Designing a minibinder against the cytoplasmic domain of a cation efflux protein

An aspartate projecting from a helix was the most distinctive residue of this site, with three arginines of the starting binder gathered around it. The target was a cation efflux protein cytoplasmic domain-containing protein from Oscillatoriales, and the binder was a helical miniprotein of 64 residues. Nothing was measured in a laboratory: every structure and every effect was a computed prediction.

Target sequence: MAIAPEAIQDIVMQVPGVINCHKIASRGLVGRQVFIEMHLIVEAKNVENAHKITEDVEVHLRQRFGSVRVSIHVEPITYQSDQISF

Starting binder sequence: SLSPKQQAEYREIIRNNIKNIIRRKERRGESLSEALEIIRKVLEMVAKDPDKLIEGARILAKLQ

Folding the sequences together gives this model.
């Protein structure tokens, strides 16, 4: 049974430095092994700080759901979105 | 200061955060009145000063 994305979001958004999370997916069996994937936007001073924020997210999820494996994709804040078609 | 590209990205983050706040309040049967006032103030702030977009996104993140 998967975990509702809303439940994951409520936990993740409590972690200091998280600005947004999206594309949340989970699979597996609660009470055994759950796999969680998400995309995260963080406000961080440097790579070390960003890593600490992702570790804090993992800790919070493990505290709530037990045995979880978390894959976090930290998105760059400066996404290239200007596309000029010729 | 933020580039035009960064401004567009943070405006999208803000829109997504607003959507999530409203969905959460609706899911929980909670009043939207205080949240909507904060959202209004954030939108006014970032309209006047695009360099405040990161602060706006942070305020909305904490509202969740």
């Amino acid at each position: 049974m998967a975990i509702a994305p809303e439940a994951i979001q409520d936990i993740v958004m409590q972690v200091p430095g998280v600005i947004n999370c999206h594309k949340i997916a989970s699979r597996g069996l609660v009470g055994r092994q759950v796999f969680i994937e998400m995309h995260l936007i963080v406000e961080a001073k440097n790579v070390e700080n960003a890593h600490k924020i992702t570790e804090d997210v993992e800790v919070h999820l493990r505290q709530r759901f037990g045995s979880v494996r978390v894959s976090i994709h930290v998105e760059p804040i400066t996404y290239q979105s200007d596309q000029i078609s010729f | 200061s933020l580039s035009p590209k960064q401004q567009a990205e943070y405006r999208e983050i803000i829109r997504n955060n607003i959507k999530n706040i409203i969905r959460r309040k609706e899911r929980r049967g909670e009043s939207l009145s205080e949240a909507l006032e904060i959202i209004r103030k954030v939108l006014e702030m970032v309209a006047k000063d695009p360099d405040k977009l990161i602060e706006g996104a942070r305020i909305l993140a904490k509202l969740q």

On the binder's first helix, Arg24, Arg27 and Arg28 formed salt bridges with that aspartate, target Asp10. Binder Asn16 and Asn17 hydrogen-bonded to target Asn20, Ile13 rested on target Ile41, and Glu9 and Tyr10 lay against target Ile77. The binder's third helix and tail covered target Glu43, Ile19 and Met13. Each variant was made from the running best, initially this design.

The first variant combined Glu9Arg and Lys62Arg, which pushed predicted binding upward. Binder Glu9 had merely leaned on target Ile77, whereas Arg9 formed a salt bridge with target Glu75. On the third helix, Lys62 had lacked a lasting partner, while Arg62 hydrogen-bonded to the backbone of target Met13 and Val18. Either substitution could have supplied the gain, and both were carried forward.

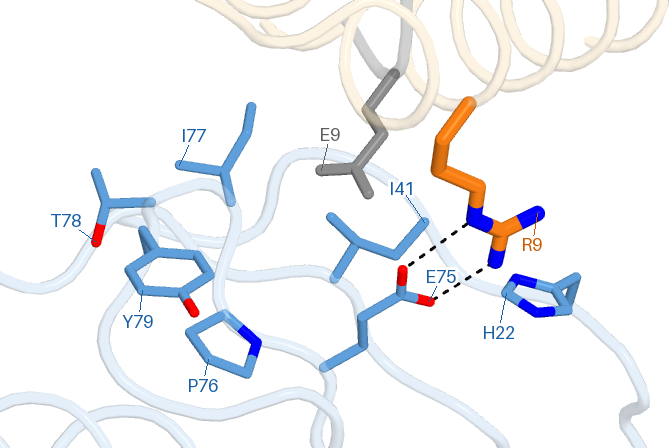
Glu9Arg, with the old side chain gray, the new one orange, and target residues including Glu75 and Ile77 blue. The close-ups each come from a single predicted structure, whose polar contacts are dashed; some don't hold up in repeat predictions, and the text doesn't count them.

Against the running best, the Tyr10Gln variant was predicted to bind far more weakly. Binder Tyr10 had pressed against target Ile77 and hydrogen-bonded to its backbone. With glutamine, the binder could not be placed reliably, which suggested that the tyrosine helped anchor this end of the first helix.

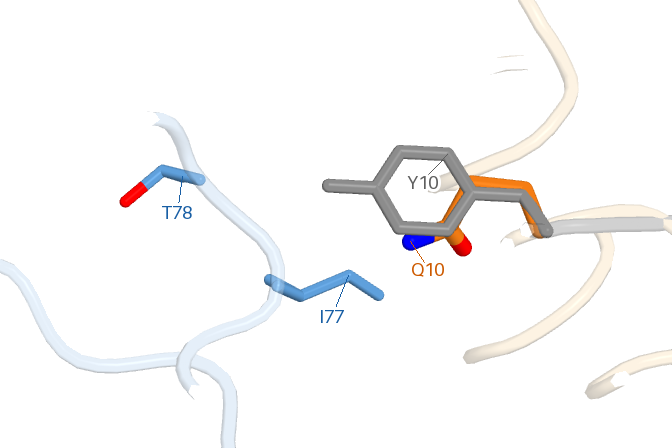
Tyr10Gln, laid onto the earlier design's pose, beside target Ile77 and Thr78.

When the binder took on Ala57Met, its predicted engagement with the target was enhanced. The alanine, on the third helix, had scarcely reached target Ile19, but methionine settled against it. The longer nonpolar chain probably filled a gap, and it joined the running best even though binder Arg58 lost its own contact with that isoleucine.

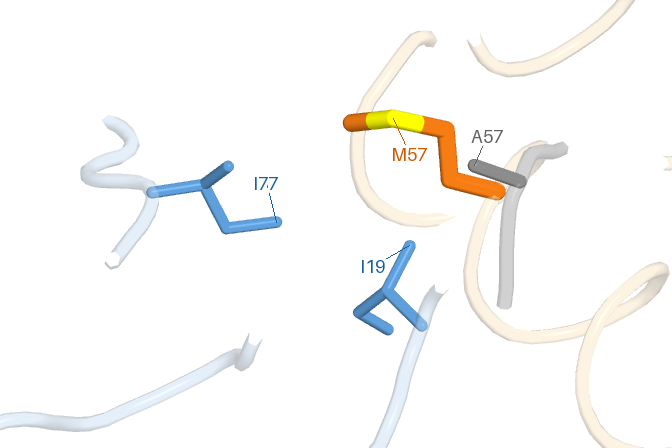
Ala57Met beside target Ile19 and Ile77.

Ile54Val was, by prediction, a probable wash. Binder Ile54, on the third helix, had lain against target Ile77 and Tyr79, while the shorter valine only grazed the surface. Binder Met57 gained contact with target Ile77, perhaps compensating. The running best kept isoleucine.

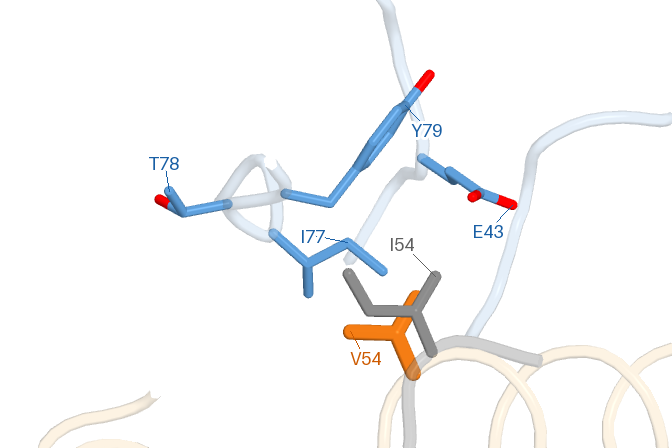
Ile54Val among target Glu43, Ile77, Thr78 and Tyr79.

As far as modelled binding went, Asn16Ser with Arg62Lys was neutral. Serine preserved the hydrogen bond to target Asn20, while lysine gave up those to the backbone of target Met13 and Val18. Those backbone bonds therefore seemed dispensable, unless the serine masked their loss. The variant was not adopted.

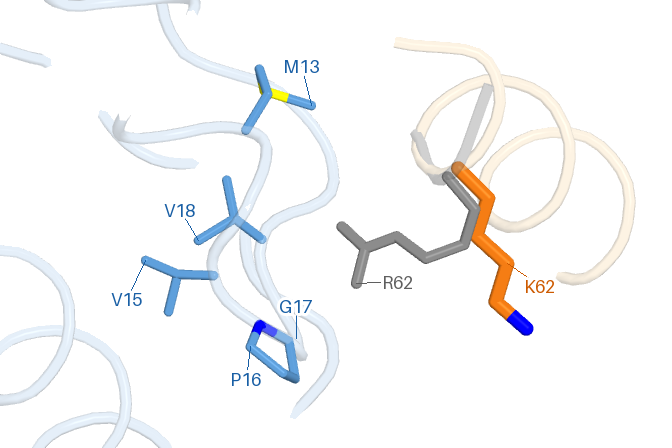
Arg62Lys near target Met13 and Val18.

Arg58Tyr with Gln64Met pushed predicted binding downward. Binder position 58 exchanged a salt bridge with target Glu43 for contact with target Ile19, and the terminal methionine touched target Gln9 as well as Met13. The added packing apparently did not repay the lost charge pair, although neither substitution was tested alone.

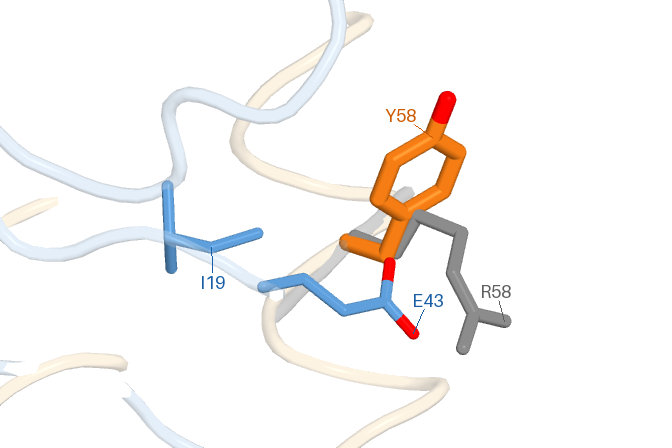
Arg58Tyr with target Ile19 and Glu43.

The variant bearing Arg27Gln and Arg62Phe was expected to bind much more weakly than the running best. Binder Arg27 had lain along target Glu6 and paired with target Asp10, whereas glutamine only brushed the glutamate. Phenylalanine, whose side chain cannot donate hydrogen bonds, found no lasting contact at position 62. Either loss could have contributed.

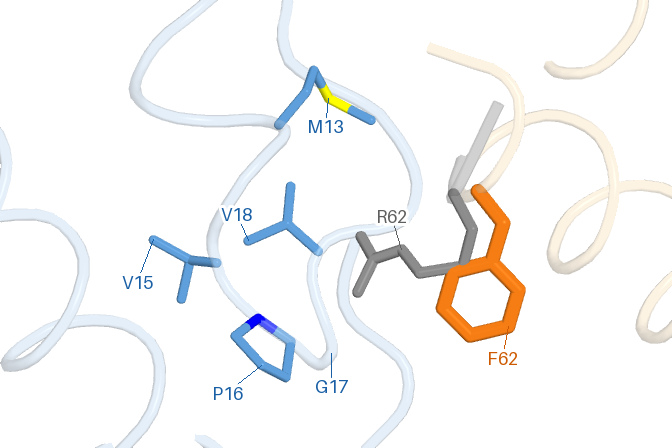
Arg62Phe near target Met13, Pro16 and Val18.

With Arg27Thr alone, the binder's computed engagement was impaired. The short, uncharged threonine held neither target Glu6 nor Asp10. Position 27 appeared to need a side chain long enough to reach the target's helix.

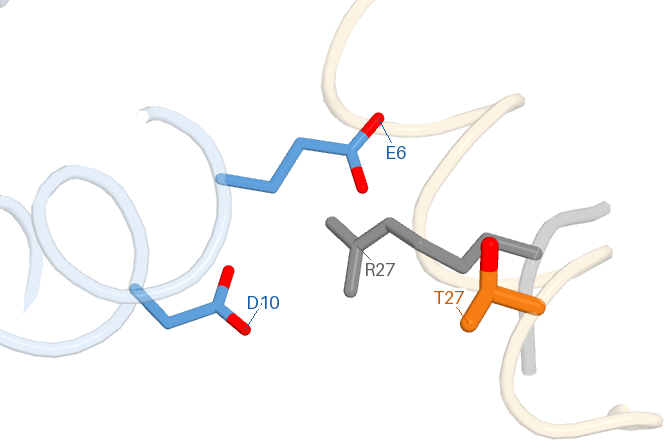
Arg27Thr opposite target Glu6 and Asp10.

Asn16Phe with Ile54Leu was a probable impairment, and a large one in the prediction. Phenylalanine replaced the hydrogen bond to target Asn20 with packing against target Asn20 and His22. Leucine kept target Ile77 but traded Tyr79 for Glu43 and Thr78. Covering polar target residues with a nonpolar ring may have been costly, but so may the altered branching at position 54.

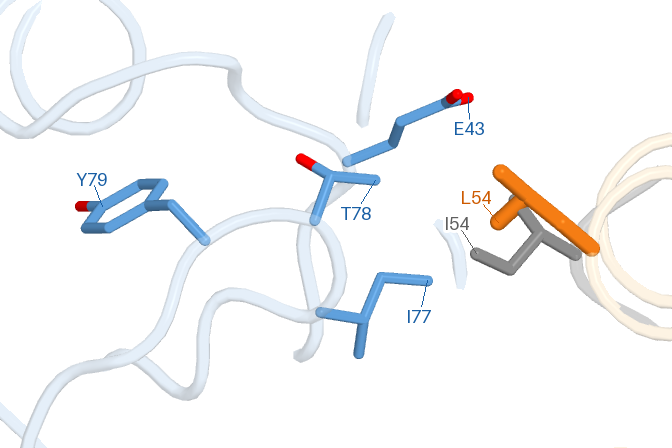
Ile54Leu among target Glu43, Ile77, Thr78 and Tyr79.

For predicted binding, Arg28His was neutral. The salt bridge from binder position 28 to target Asp10 became a hydrogen bond, which presumably sufficed because binder Arg24 and Arg27 still offered positive charge nearby. The running best retained Arg28.

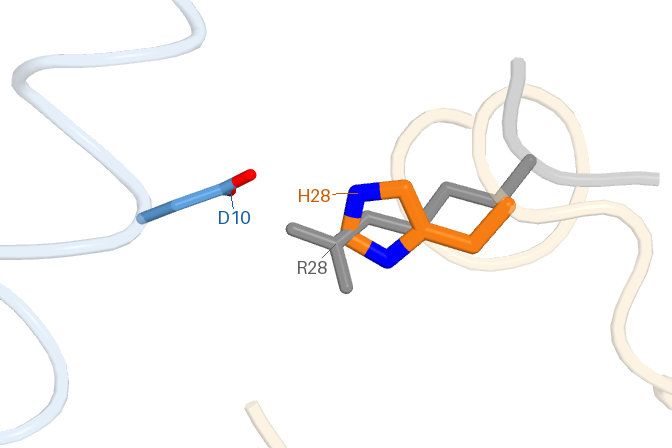
Arg28His beside target Asp10.

Arg9Glu with Ile54Val drove predicted binding sharply downward. Binder Arg9 had paired with target Glu75 and Ile54 had met target Ile77 and Tyr79, but the variant had no dependable placement. Since the valine alone had been tolerated, suspicion fell on setting one glutamate near another, possibly aggravated by thinner packing at position 54.

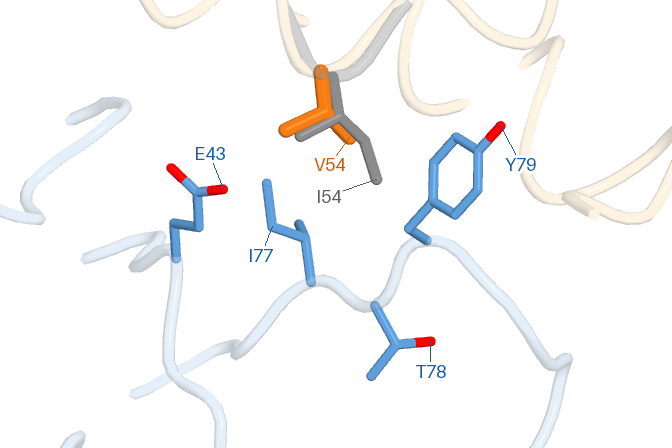
Ile54Val, laid onto the earlier design's pose, near target Glu43, Ile77 and Tyr79.

Compared with the running best, the variant with Ser1Ala and Arg9Leu was modelled as binding more weakly. Binder Ser1 had only skimmed target Gln80, so alanine had little to lose. Leucine could not keep the salt bridge to target Glu75, making position 9 the likelier cause.

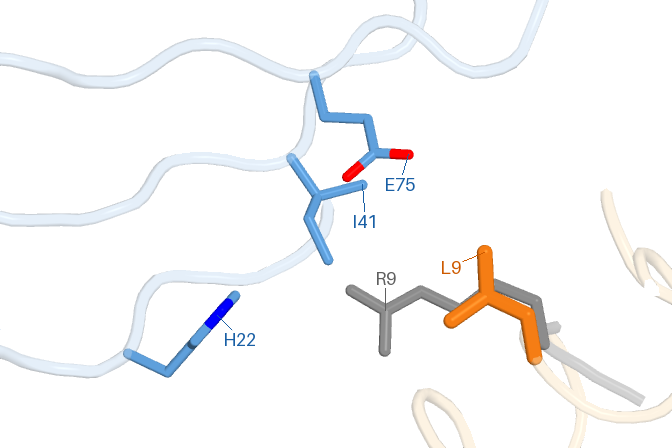
Arg9Leu with target His22, Ile41 and Glu75.

Once the binder took on Asn16His and Ile54Tyr, its expected engagement was severely impaired. Histidine kept the hydrogen bond to target Asn20 and also met target His22, while tyrosine lay on target Glu43, Ile77 and Thr78 but left Tyr79. Elsewhere, binder Met57 moved from target Ile19 to Ile77, and binder Arg62 lost its backbone bonds. Added bulk at one or both positions may have disturbed the seating of the third helix.

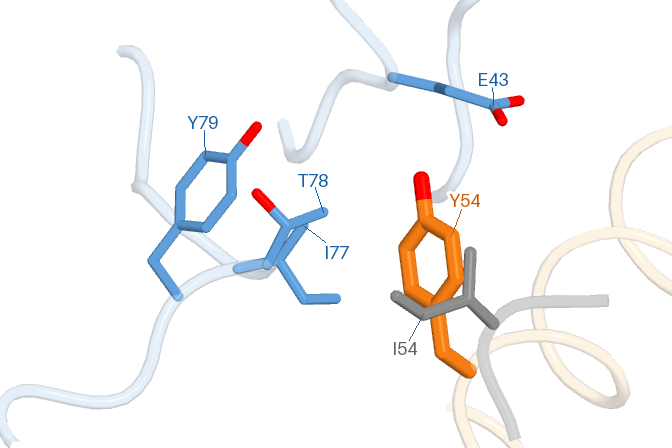
Ile54Tyr among target Glu43, Ile77, Thr78 and Tyr79.

Tyr10Leu amounted to a large predicted impairment. Leucine still rested on target Ile77, as tyrosine had, though distant binder Arg62 lost its backbone bonds. The local contacts did not explain so large a drop. Taken with the glutamine variant, the result implied that neither polarity nor hydrophobicity alone could replace tyrosine's ring and hydroxyl.

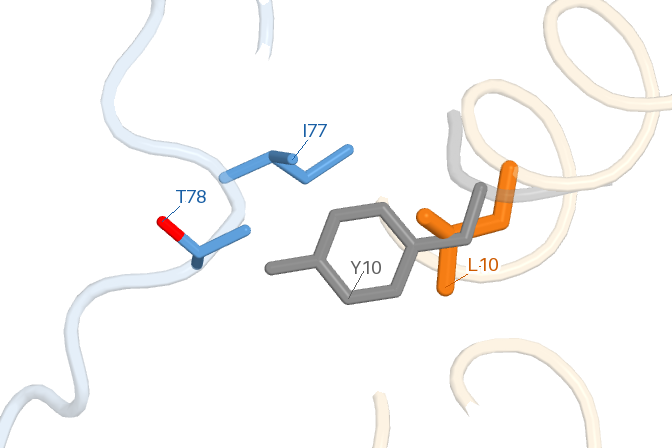
Tyr10Leu beside target Ile77 and Thr78.

As far as computed binding went, Gln6Glu with Ile54Val was detrimental. Binder position 6 lost a glancing contact with target Ser81 and Asp82, and valine again fell short of isoleucine's packing. Given the valine's earlier neutrality, repulsion between the new glutamate and target Asp82 was plausible, though no contact demonstrated it.

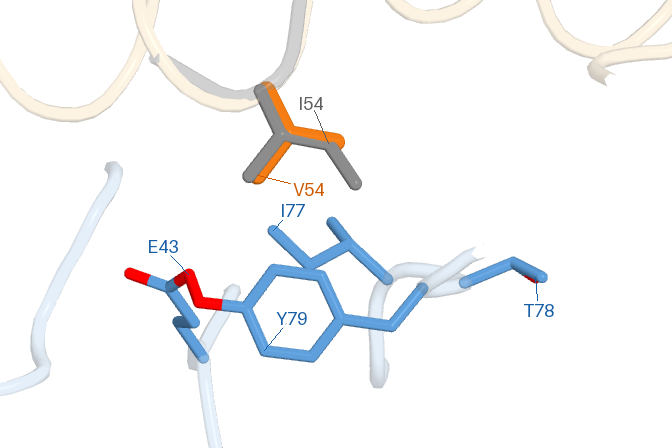
Ile54Val facing target Glu43, Ile77, Thr78 and Tyr79.

Arg27Gln by itself pushed predicted binding steeply downward. The contacts with target Glu6 and Asp10 vanished, as did the backbone bonds of binder Arg62, while binder Asn20 gained a hydrogen bond to target Gln9. This substitution could thus have accounted for the earlier loss alongside Arg62Phe. Why glutamine fared worse than threonine remained unclear.

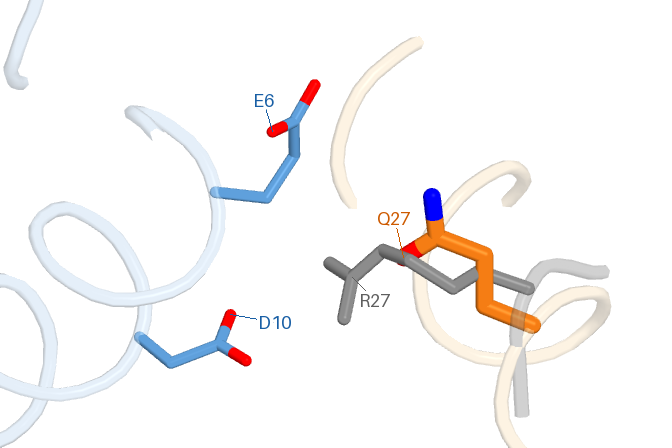
Arg27Gln opposite target Glu6 and Asp10.

The variant with Arg9Phe and Arg27Glu was predicted to bind less tightly than the running best. Phenylalanine met target Ile41 instead of pairing with Glu75, and glutamate brought a like charge near target Asp10. The binder shifted, losing contacts from its Arg28 and Met57, while its Arg23 took up target Glu6 and Asp10. That replacement may have cushioned the loss.

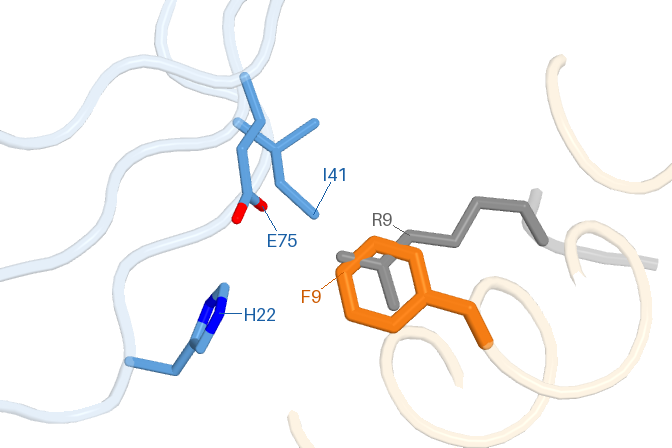
Arg9Phe with target His22, Ile41 and Glu75.

When the binder took on Asn16Ser and Arg27Trp, its predicted engagement was enhanced. Serine maintained the hydrogen bond to target Asn20. Tryptophan surrendered the salt bridge but spread across target Ala4, Glu6 and Ala7, leaving target Asp10 to binder Arg24 and Arg28. Binder Arg9 and Asn20 gained hydrogen bonds to the backbone of target Pro76 and Cys21, respectively, while binder Arg62 lost its own. The broad ring plausibly supplied packing that smaller replacements could not, although it was never tested without the serine. Both substitutions were kept.

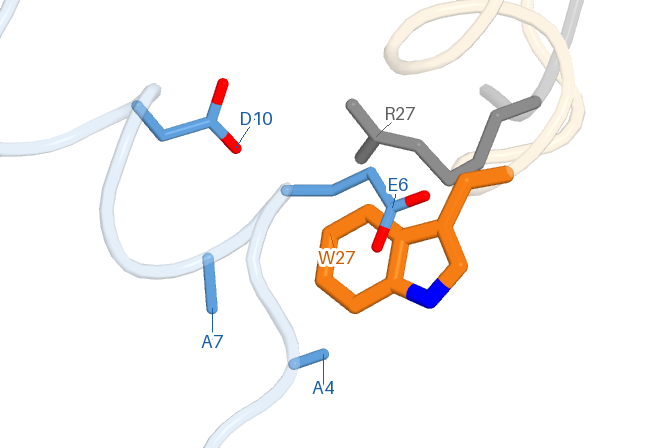
Arg27Trp with target Ala4, Glu6, Ala7 and Asp10.

This last variant was the best overall. It carried Glu9Arg, Asn16Ser, Arg27Trp, Ala57Met and Lys62Arg, had a confidently modelled interface, and was predicted to bind far better than the starting design.

Final binder sequence: SLSPKQQARYREIIRSNIKNIIRRKEWRGESLSEALEIIRKVLEMVAKDPDKLIEGMRILARLQ

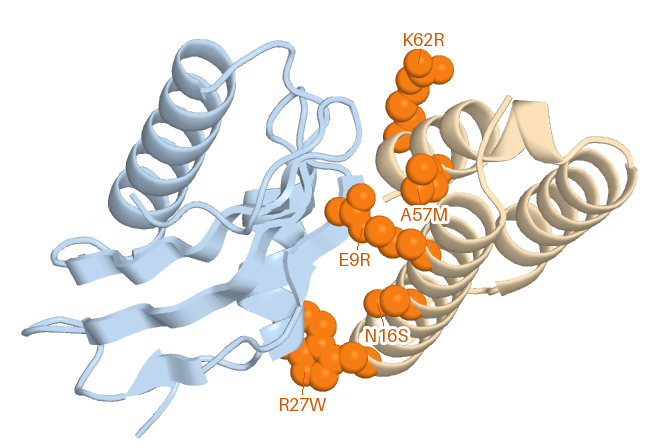
The final complex, with the target pale blue, the binder pale orange, and side chains that differ from the start as orange spheres.

The predictions favored a binder whose first helix was held at both ends. At one end, they preferred arginine at position 9 for target Glu75 and tyrosine at 10 for target Ile77. At the other, they preferred a large side chain at 27, either arginine reaching target Asp10 or tryptophan covering the neighboring helix surface. Binder Arg24 and Arg28 paired with that aspartate, and histidine was tolerated at 28. Between the ends, a small hydrogen-bonding residue at 16 suited target Asn20, alongside the untested contacts of binder Ile13 and Asn17.

On the third helix, the predictions favored methionine at 57 for target Ile19, isoleucine at 54 with valine tolerated on its own, and probably arginine at 58 for target Glu43, while the backbone bonds from 62 appeared optional. They disfavored glutamine or leucine at 10 and glutamine or threonine at 27. On the less certain evidence of paired substitutions, they also argued against losing the positive charge at 9, placing rings at 16 or 54, and bringing acidic side chains near the target's carboxylates.